# Mutating a minibinder against quinol monooxygenase

Target, quinol monooxygenase: MYTVAVSFIVPADRRDEFVAAALEDGRRSTADEPGTRAFDLITDAEDPNRFYLYEAYDDEAAFDAHCEGEHFAKFFEAVGGWAEGPTWLLRGTRVADPATV

Starting binder: SLRREELEELLRRLRRVFRRVMRAFIRIAKNFPVVEQADDEEREEMEEFQERMRRFRREFHRIREELERRIEQQ

Here is the predicted structure of the unmutated complex.
């Protein structure tokens, strides 16, 4: 699986709004986009205003399709005026679990 | 001054423009390296790009809020 990790910094008074928009993007993307496999929202352990999205796709083309999709566009329309990001932390291919190889 | 319907159409057009511009920004951002692997020149480009995104986002929301305010006052 093609895997990405990305971070955002969010104003304190917009955190709930960011969470709702990110979870809606993840829920709709995994339901509607065949190649979007996982979409996790994570808060930083020390900075409550920093969020991570951890995402898994069938391949890089599936990631590209998600980035061109309407759910991604709606997410950025909702948060783009105040969220700082995306900042890429990781791009890679998931190493197969020995039990599933 | 513009009527409510004209303001609502302008707001719809503004949202379409924002979506289009955000797609362009994301295509550019996809080509930036993972931040830990960026050299000094790449980091400068990434910072400059983030500042352009901030300015665009601020202007978009300023215009959107003004249109919404005018619609509320109709």
């Amino acid at each position: 699986m093609y895997t990405v990790a990305v971070s955002f910094i969010v104003p304190a008074d917009r955190r709930d709004e960011f969470v709702a928009a990110a979870l809606e993007d993840g829920r709709r993307s995994t339901a509607d986009e065949p190649g979007t496999r996982a979409f996790d929202l994570i808060t930083d352990a020390e900075d409550p205003n920093r969020f991570y999205l951890y995402e898994a796709y069938d391949d890089e083309a599936a990631f590209d399709a998600h980035c061109e999709g309407e759910h991604f566009a709606k997410f950025f329309e909702a948060v783009g005026g105040w969220a700082e990001g995306p900042t890429w932390l990781l791009r890679g291919t998931r190493v197969a679990d020995p039990a599933t190889v | 001054s513009l009527r409510r319907e004209e303001l609502e159409e302008l707001l719809r057009r503004l949202r379409r423009v924002f979506r289009r511009v955000m797609r362009a920004f994301i295509r550019i951002a996809k080509n930036f390296p993972v931040v830990e692997q960026a050299d000094d020149e790449e980091r400068e480009e990434m910072e400059e790009f983030q500042e352009r995104m901030r300015r665009f986002r601020r202007e978009f929301h300023r215009i959107r809020e003004e249109l919404e305010r005018r619609i509320e006052q109709q």

All structures and effects below were computed, and none was confirmed by experiment.

## K30Y+R54Y

Binder K30, in helix 1, touched target F63 and C67, formed a salt bridge with D64 and hydrogen-bonded through the backbone to R91. Binder R54, in helix 2, paired with target E84. Replacing both with tyrosine was predicted to harm affinity. No reliable pose emerged, so lost charge pairing was only a possible explanation. The starting design remained the incumbent.

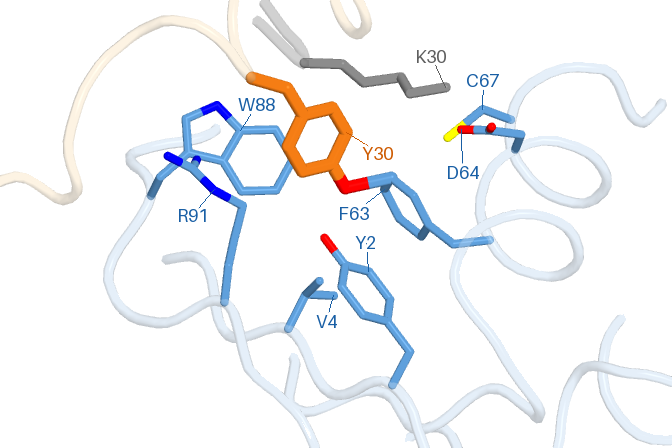
K30Y near target F63, D64, C67 and R91, with the old side chain gray, the new one orange and target residues blue. Each close-up shows one of several predicted models, with close polar atoms joined by dashes; only those that persist from model to model count as bonds in the text.

## R54F

This mutant replaced only R54, the partner of target E84. Checked in silico, it looked like a wash and was dropped. F54 lay against target G81, W82 and E84, perhaps offsetting the lost salt bridge. That tolerance cast suspicion on K30Y in the previous mutant.

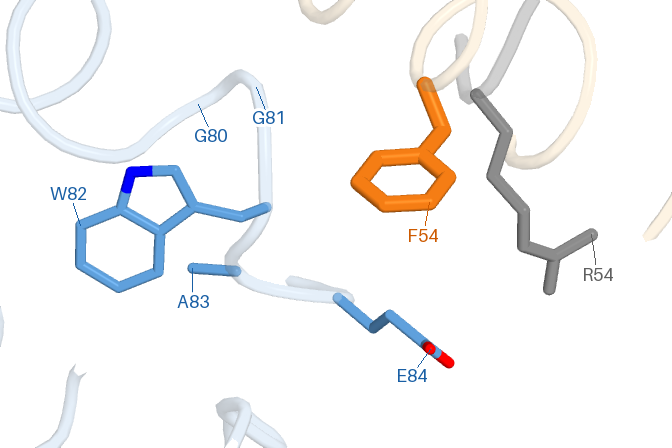
R54F beside target G81, W82 and E84.

## Q50E+R54F

R54F returned with a mutation at helix 2 residue Q50, which had grazed target G85 and P86. The modelled effect on binding was neutral, and the incumbent stayed. F54 made the same contacts as before, while E50 only brushed target P86, apparently too peripheral to matter.

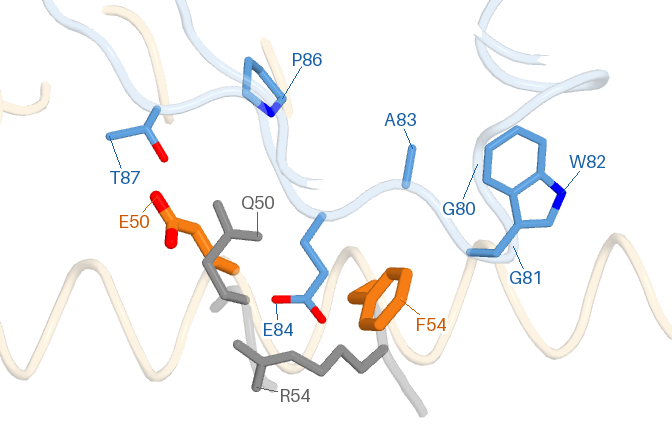
Q50E and R54F near target G81, W82, E84 and P86.

## I26M

I26, in helix 1, rested against target F72, F76 and P86. When methionine was introduced, predicted binding held steady, so isoleucine stayed. M26 touched target C67, F72 and W88, seemingly exchanging one set of hydrophobic contacts for a comparable one.

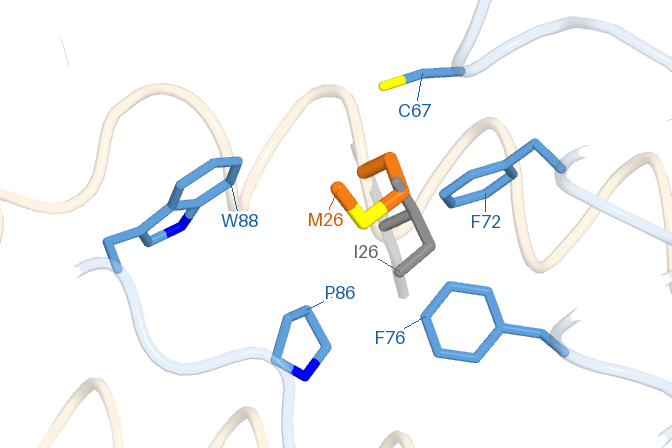
I26M among target C67, F72, F76, P86 and W88.

## R19K

R19, in helix 1, formed a salt bridge with target E77. The expected effect of lysine on affinity was beneficial, and this mutant became the incumbent. K19 kept the positive charge but scarcely reached E77, so the contacts did not explain the gain.

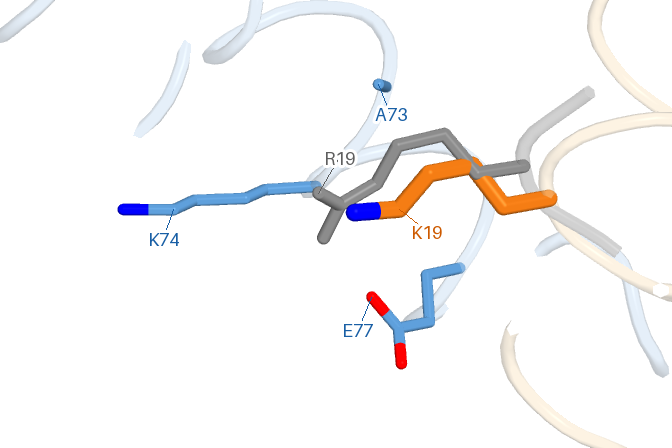
R19K near target A73, K74 and E77.

## K19H+Q50E

Binder K19 lightly touched target E77, and binder Q50 skimmed target G85 and P86. In silico, the double mutant looked like a severe downgrade. H19 settled against target A73, E50 had no lasting contact, and binder V34 lost its packing against target R91. Since Q50E had been tolerated earlier, the likelier cause was placing a mostly uncharged histidine near an acidic surface, though K19H was never tested alone.

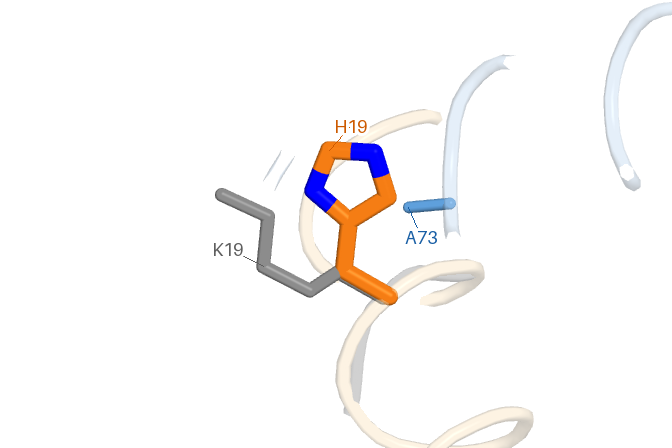
K19H beside target A73, with the old binder laid onto the new pose.

## I26F+R54M

Binder I26 sat on target F72, F76 and P86, while binder R54 paired with target E84. The computed effect on binding was favorable, and both mutations were carried forward. F26 kept the same partners, and M54 touched E84 without a salt bridge. Binder R15, F18 and K19 gained contacts with target E77, F76 and A73, respectively. A larger ring may have suited the aromatic patch, but neither mutation could be credited alone.

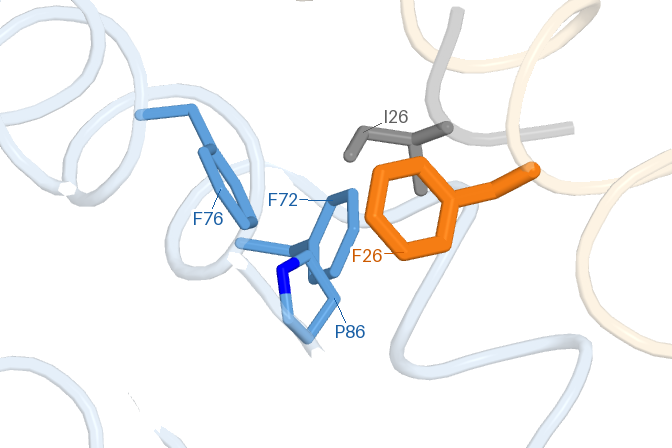
I26F against target F72, F76 and P86.

## M54L+E59L

In helix 2, M54 leaned on target E84, whereas E59 had no persistent target contact. When both became leucine, predicted binding declined. L54 only grazed target G80 and A83, and L59 remained off the interface. Branched leucine may have lacked the reach to E84, although removing the charge at position 59 could also have mattered.

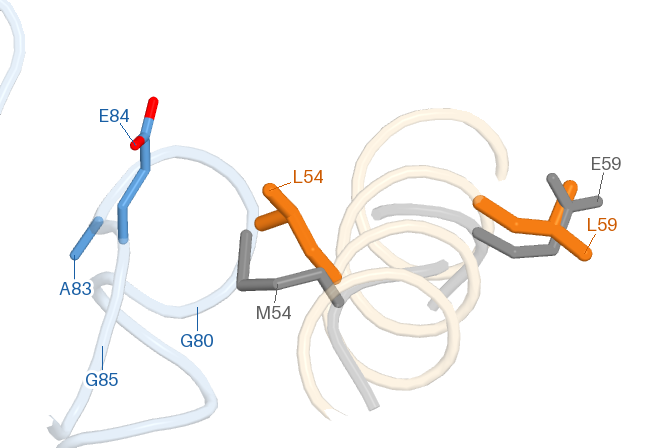
M54L and E59L, with target G80, A83, E84 and G85.

## V35Q

V35, in the binder's loop, touched target T87 and shared a backbone-to-backbone hydrogen bond with W88. No effect on affinity was expected from glutamine, and valine stayed. Q35 preserved both interactions, plausibly because main-chain pairing depends little on the side chain.

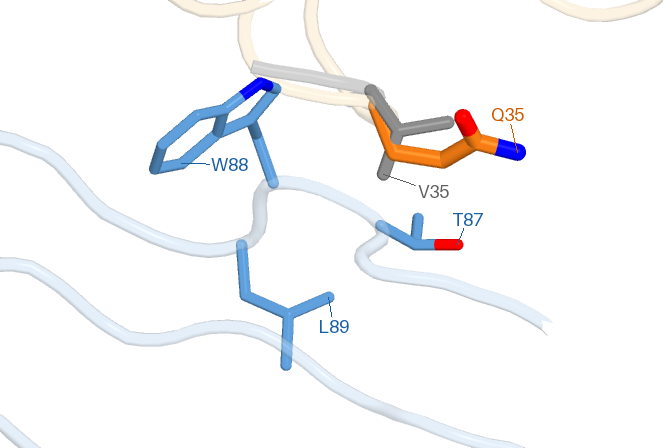
V35Q alongside target T87, W88 and L89.

## M54E+R64K

M54 contacted target E84, and R64, also in helix 2, hydrogen-bonded to the backbone of target E77. Computationally, the pair made little difference and was set aside. E54 still touched E84 and bonded to the backbone of target G85, while K64 hardly reached E77. The new bond may have balanced the lost one and any repulsion between glutamates.

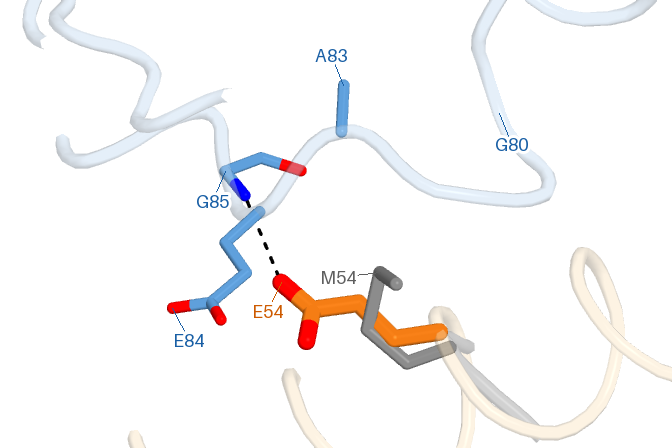
M54E near target A83, E84 and G85.

## H61Q

In the incumbent, helix 2 residue H61 rested against target G81. The predicted effect of glutamine on binding was favorable, and it was kept. Q61 hydrogen-bonded to the G81 backbone, and binder F26 gained contact with target W88. A flexible amide probably suited the main chain that glycine leaves exposed.

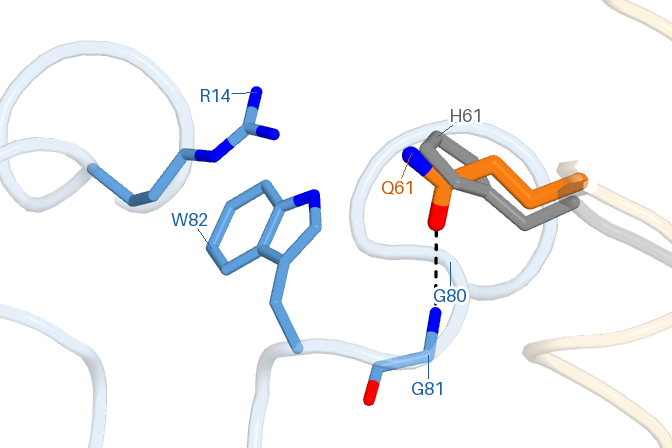
H61Q near target G80, G81 and W82.

## R58H+Q61Y

Both helix 2 residues met target G81, R58 by packing and Q61 by a hydrogen bond. With histidine and tyrosine introduced, modelled binding fell sharply. H58 took over the bond to G81, and Y61 lay against target G81 and W82. Two rings may have crowded this loop, but the contacts did not clearly account for so large a loss.

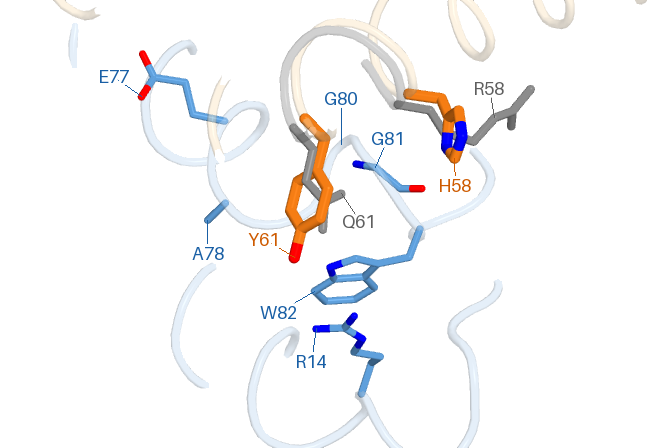
R58H and Q61Y around target G80, G81 and W82.

## A29G+R58A

A29, in helix 1, made a backbone hydrogen bond to target W88, and binder R58 touched target G81. Shrinking both was predicted to benefit affinity, giving a new incumbent. G29 bonded to target R91 instead, and A58 only skimmed target G80 and G81. Binder F26 reached target C67, and binder K30 gained a salt bridge with target E60. Less bulk at either site may have let the helices seat better.

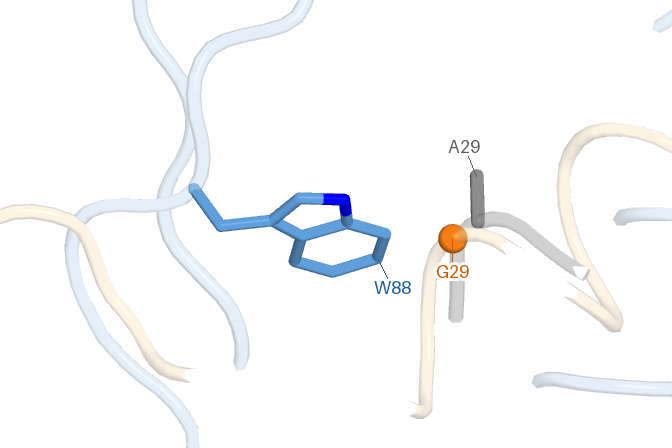
A29G beside target W88.

## F18Y

F18, in helix 1, lay against target F76 and E77. In silico, tyrosine looked like a downgrade. Y18 kept both contacts and added a hydrogen bond to the F76 backbone, but binder E68 now sat close to target E77. That repulsion, or the cost of stripping water from the hydroxyl, may have outweighed the bond.

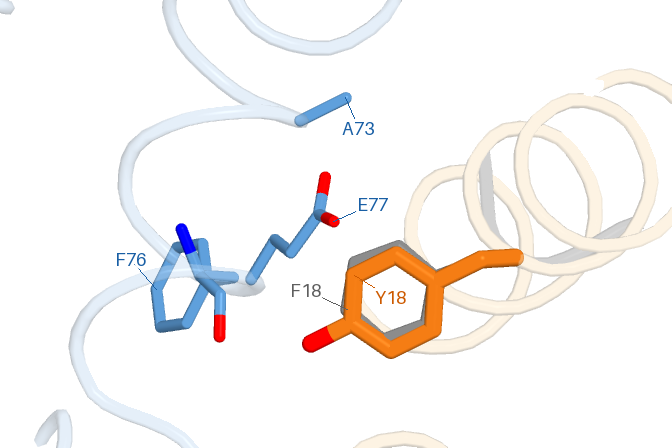
F18Y near target A73, F76 and E77.

## F26M

Binder F26 nestled among target C67, F72, F76, P86 and W88. The computed effect of methionine was neutral, and phenylalanine stayed. M26 retained all those partners except F76, suggesting that hydrophobic bulk mattered more here than aromaticity.

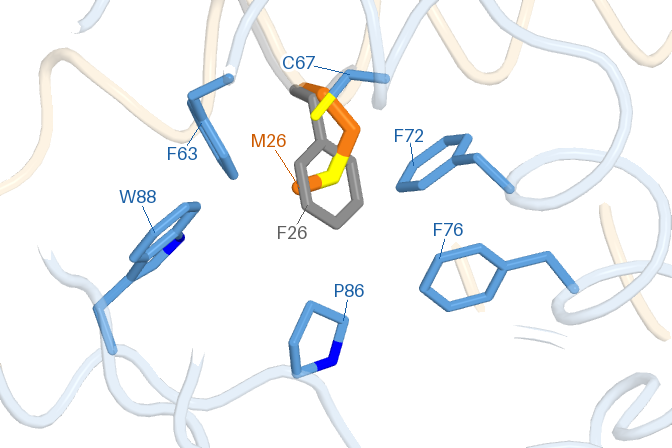
F26M among target C67, F72, F76, P86 and W88.

## R15L+V34M

R15, in helix 1, formed a salt bridge with target E77, while V34, in the binder's loop, lay along target W88, L89 and L90. When both mutations entered the incumbent, predicted binding dropped steeply. L15 scarcely touched E77, M34 added contact with target R91, and binder G29 lost its bond to R91. The missing salt bridge, a disturbed loop, or both could have been responsible.

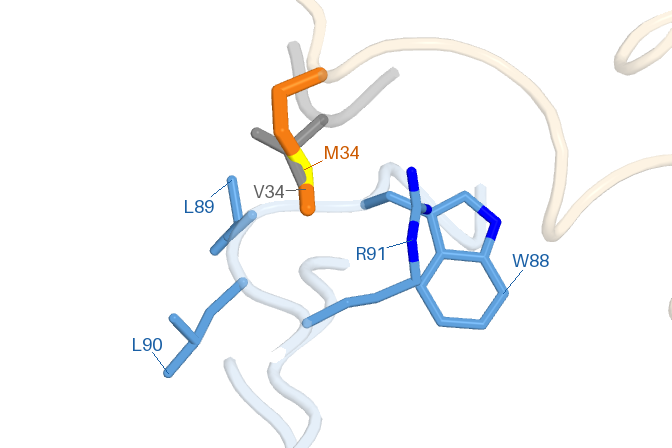
V34M along target W88, L89, L90 and R91.

## The resulting design

Best design overall: SLRREELEELLRRLRRVFKRVMRAFFRIGKNFPVVEQADDEEREEMEEFQERMMRFRAEFQRIREELERRIEQQ

It carried R19K+I26F+A29G+R54M+R58A+H61Q and was predicted to bind far better than the starting design, with a confidently modelled interface.

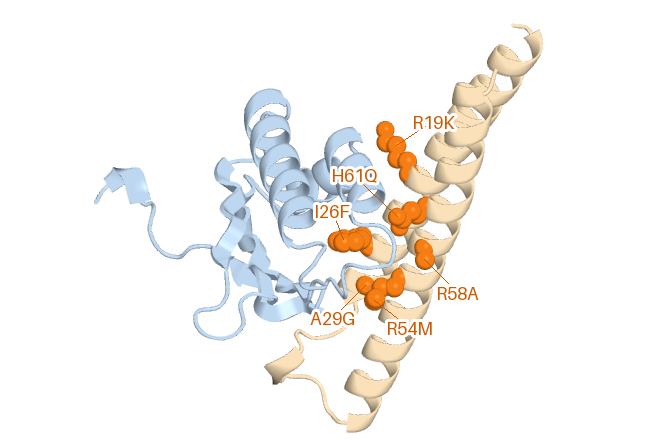
The final complex, with the target pale blue, the binder pale orange and side chains that differ from the start as orange spheres.

## What the predictions favored

On binder helix 1, the predictions favored hydrophobic side chains at 18, 22 and 26, covering the patch around target F72 and F76. Phenylalanine or methionine served at 26, while 18 preferred phenylalanine to tyrosine. Positive charges flanked this patch, with binder R15 facing target E77 and binder K30 facing target E60 and D64. Lysine fared best at 19.

Binder G29, F32 and V35 held the target strand through backbone bonds to W88 and R91, with binder V34 packed alongside. On helix 2, R57 and Q61 supplied hydrogen bonds to the backbone of the target's glycine-rich loop. Binder position 54 accepted varied side chains that reached target E84, and small residues at 29 and 58 were favored as a pair.

The predictions discouraged removing positive charge at binder positions 15, 19 or 30, placing rings at both 58 and 61, and pairing leucines at 54 and 59. Each of those warnings came from a double mutant, so the individual contributions remained uncertain.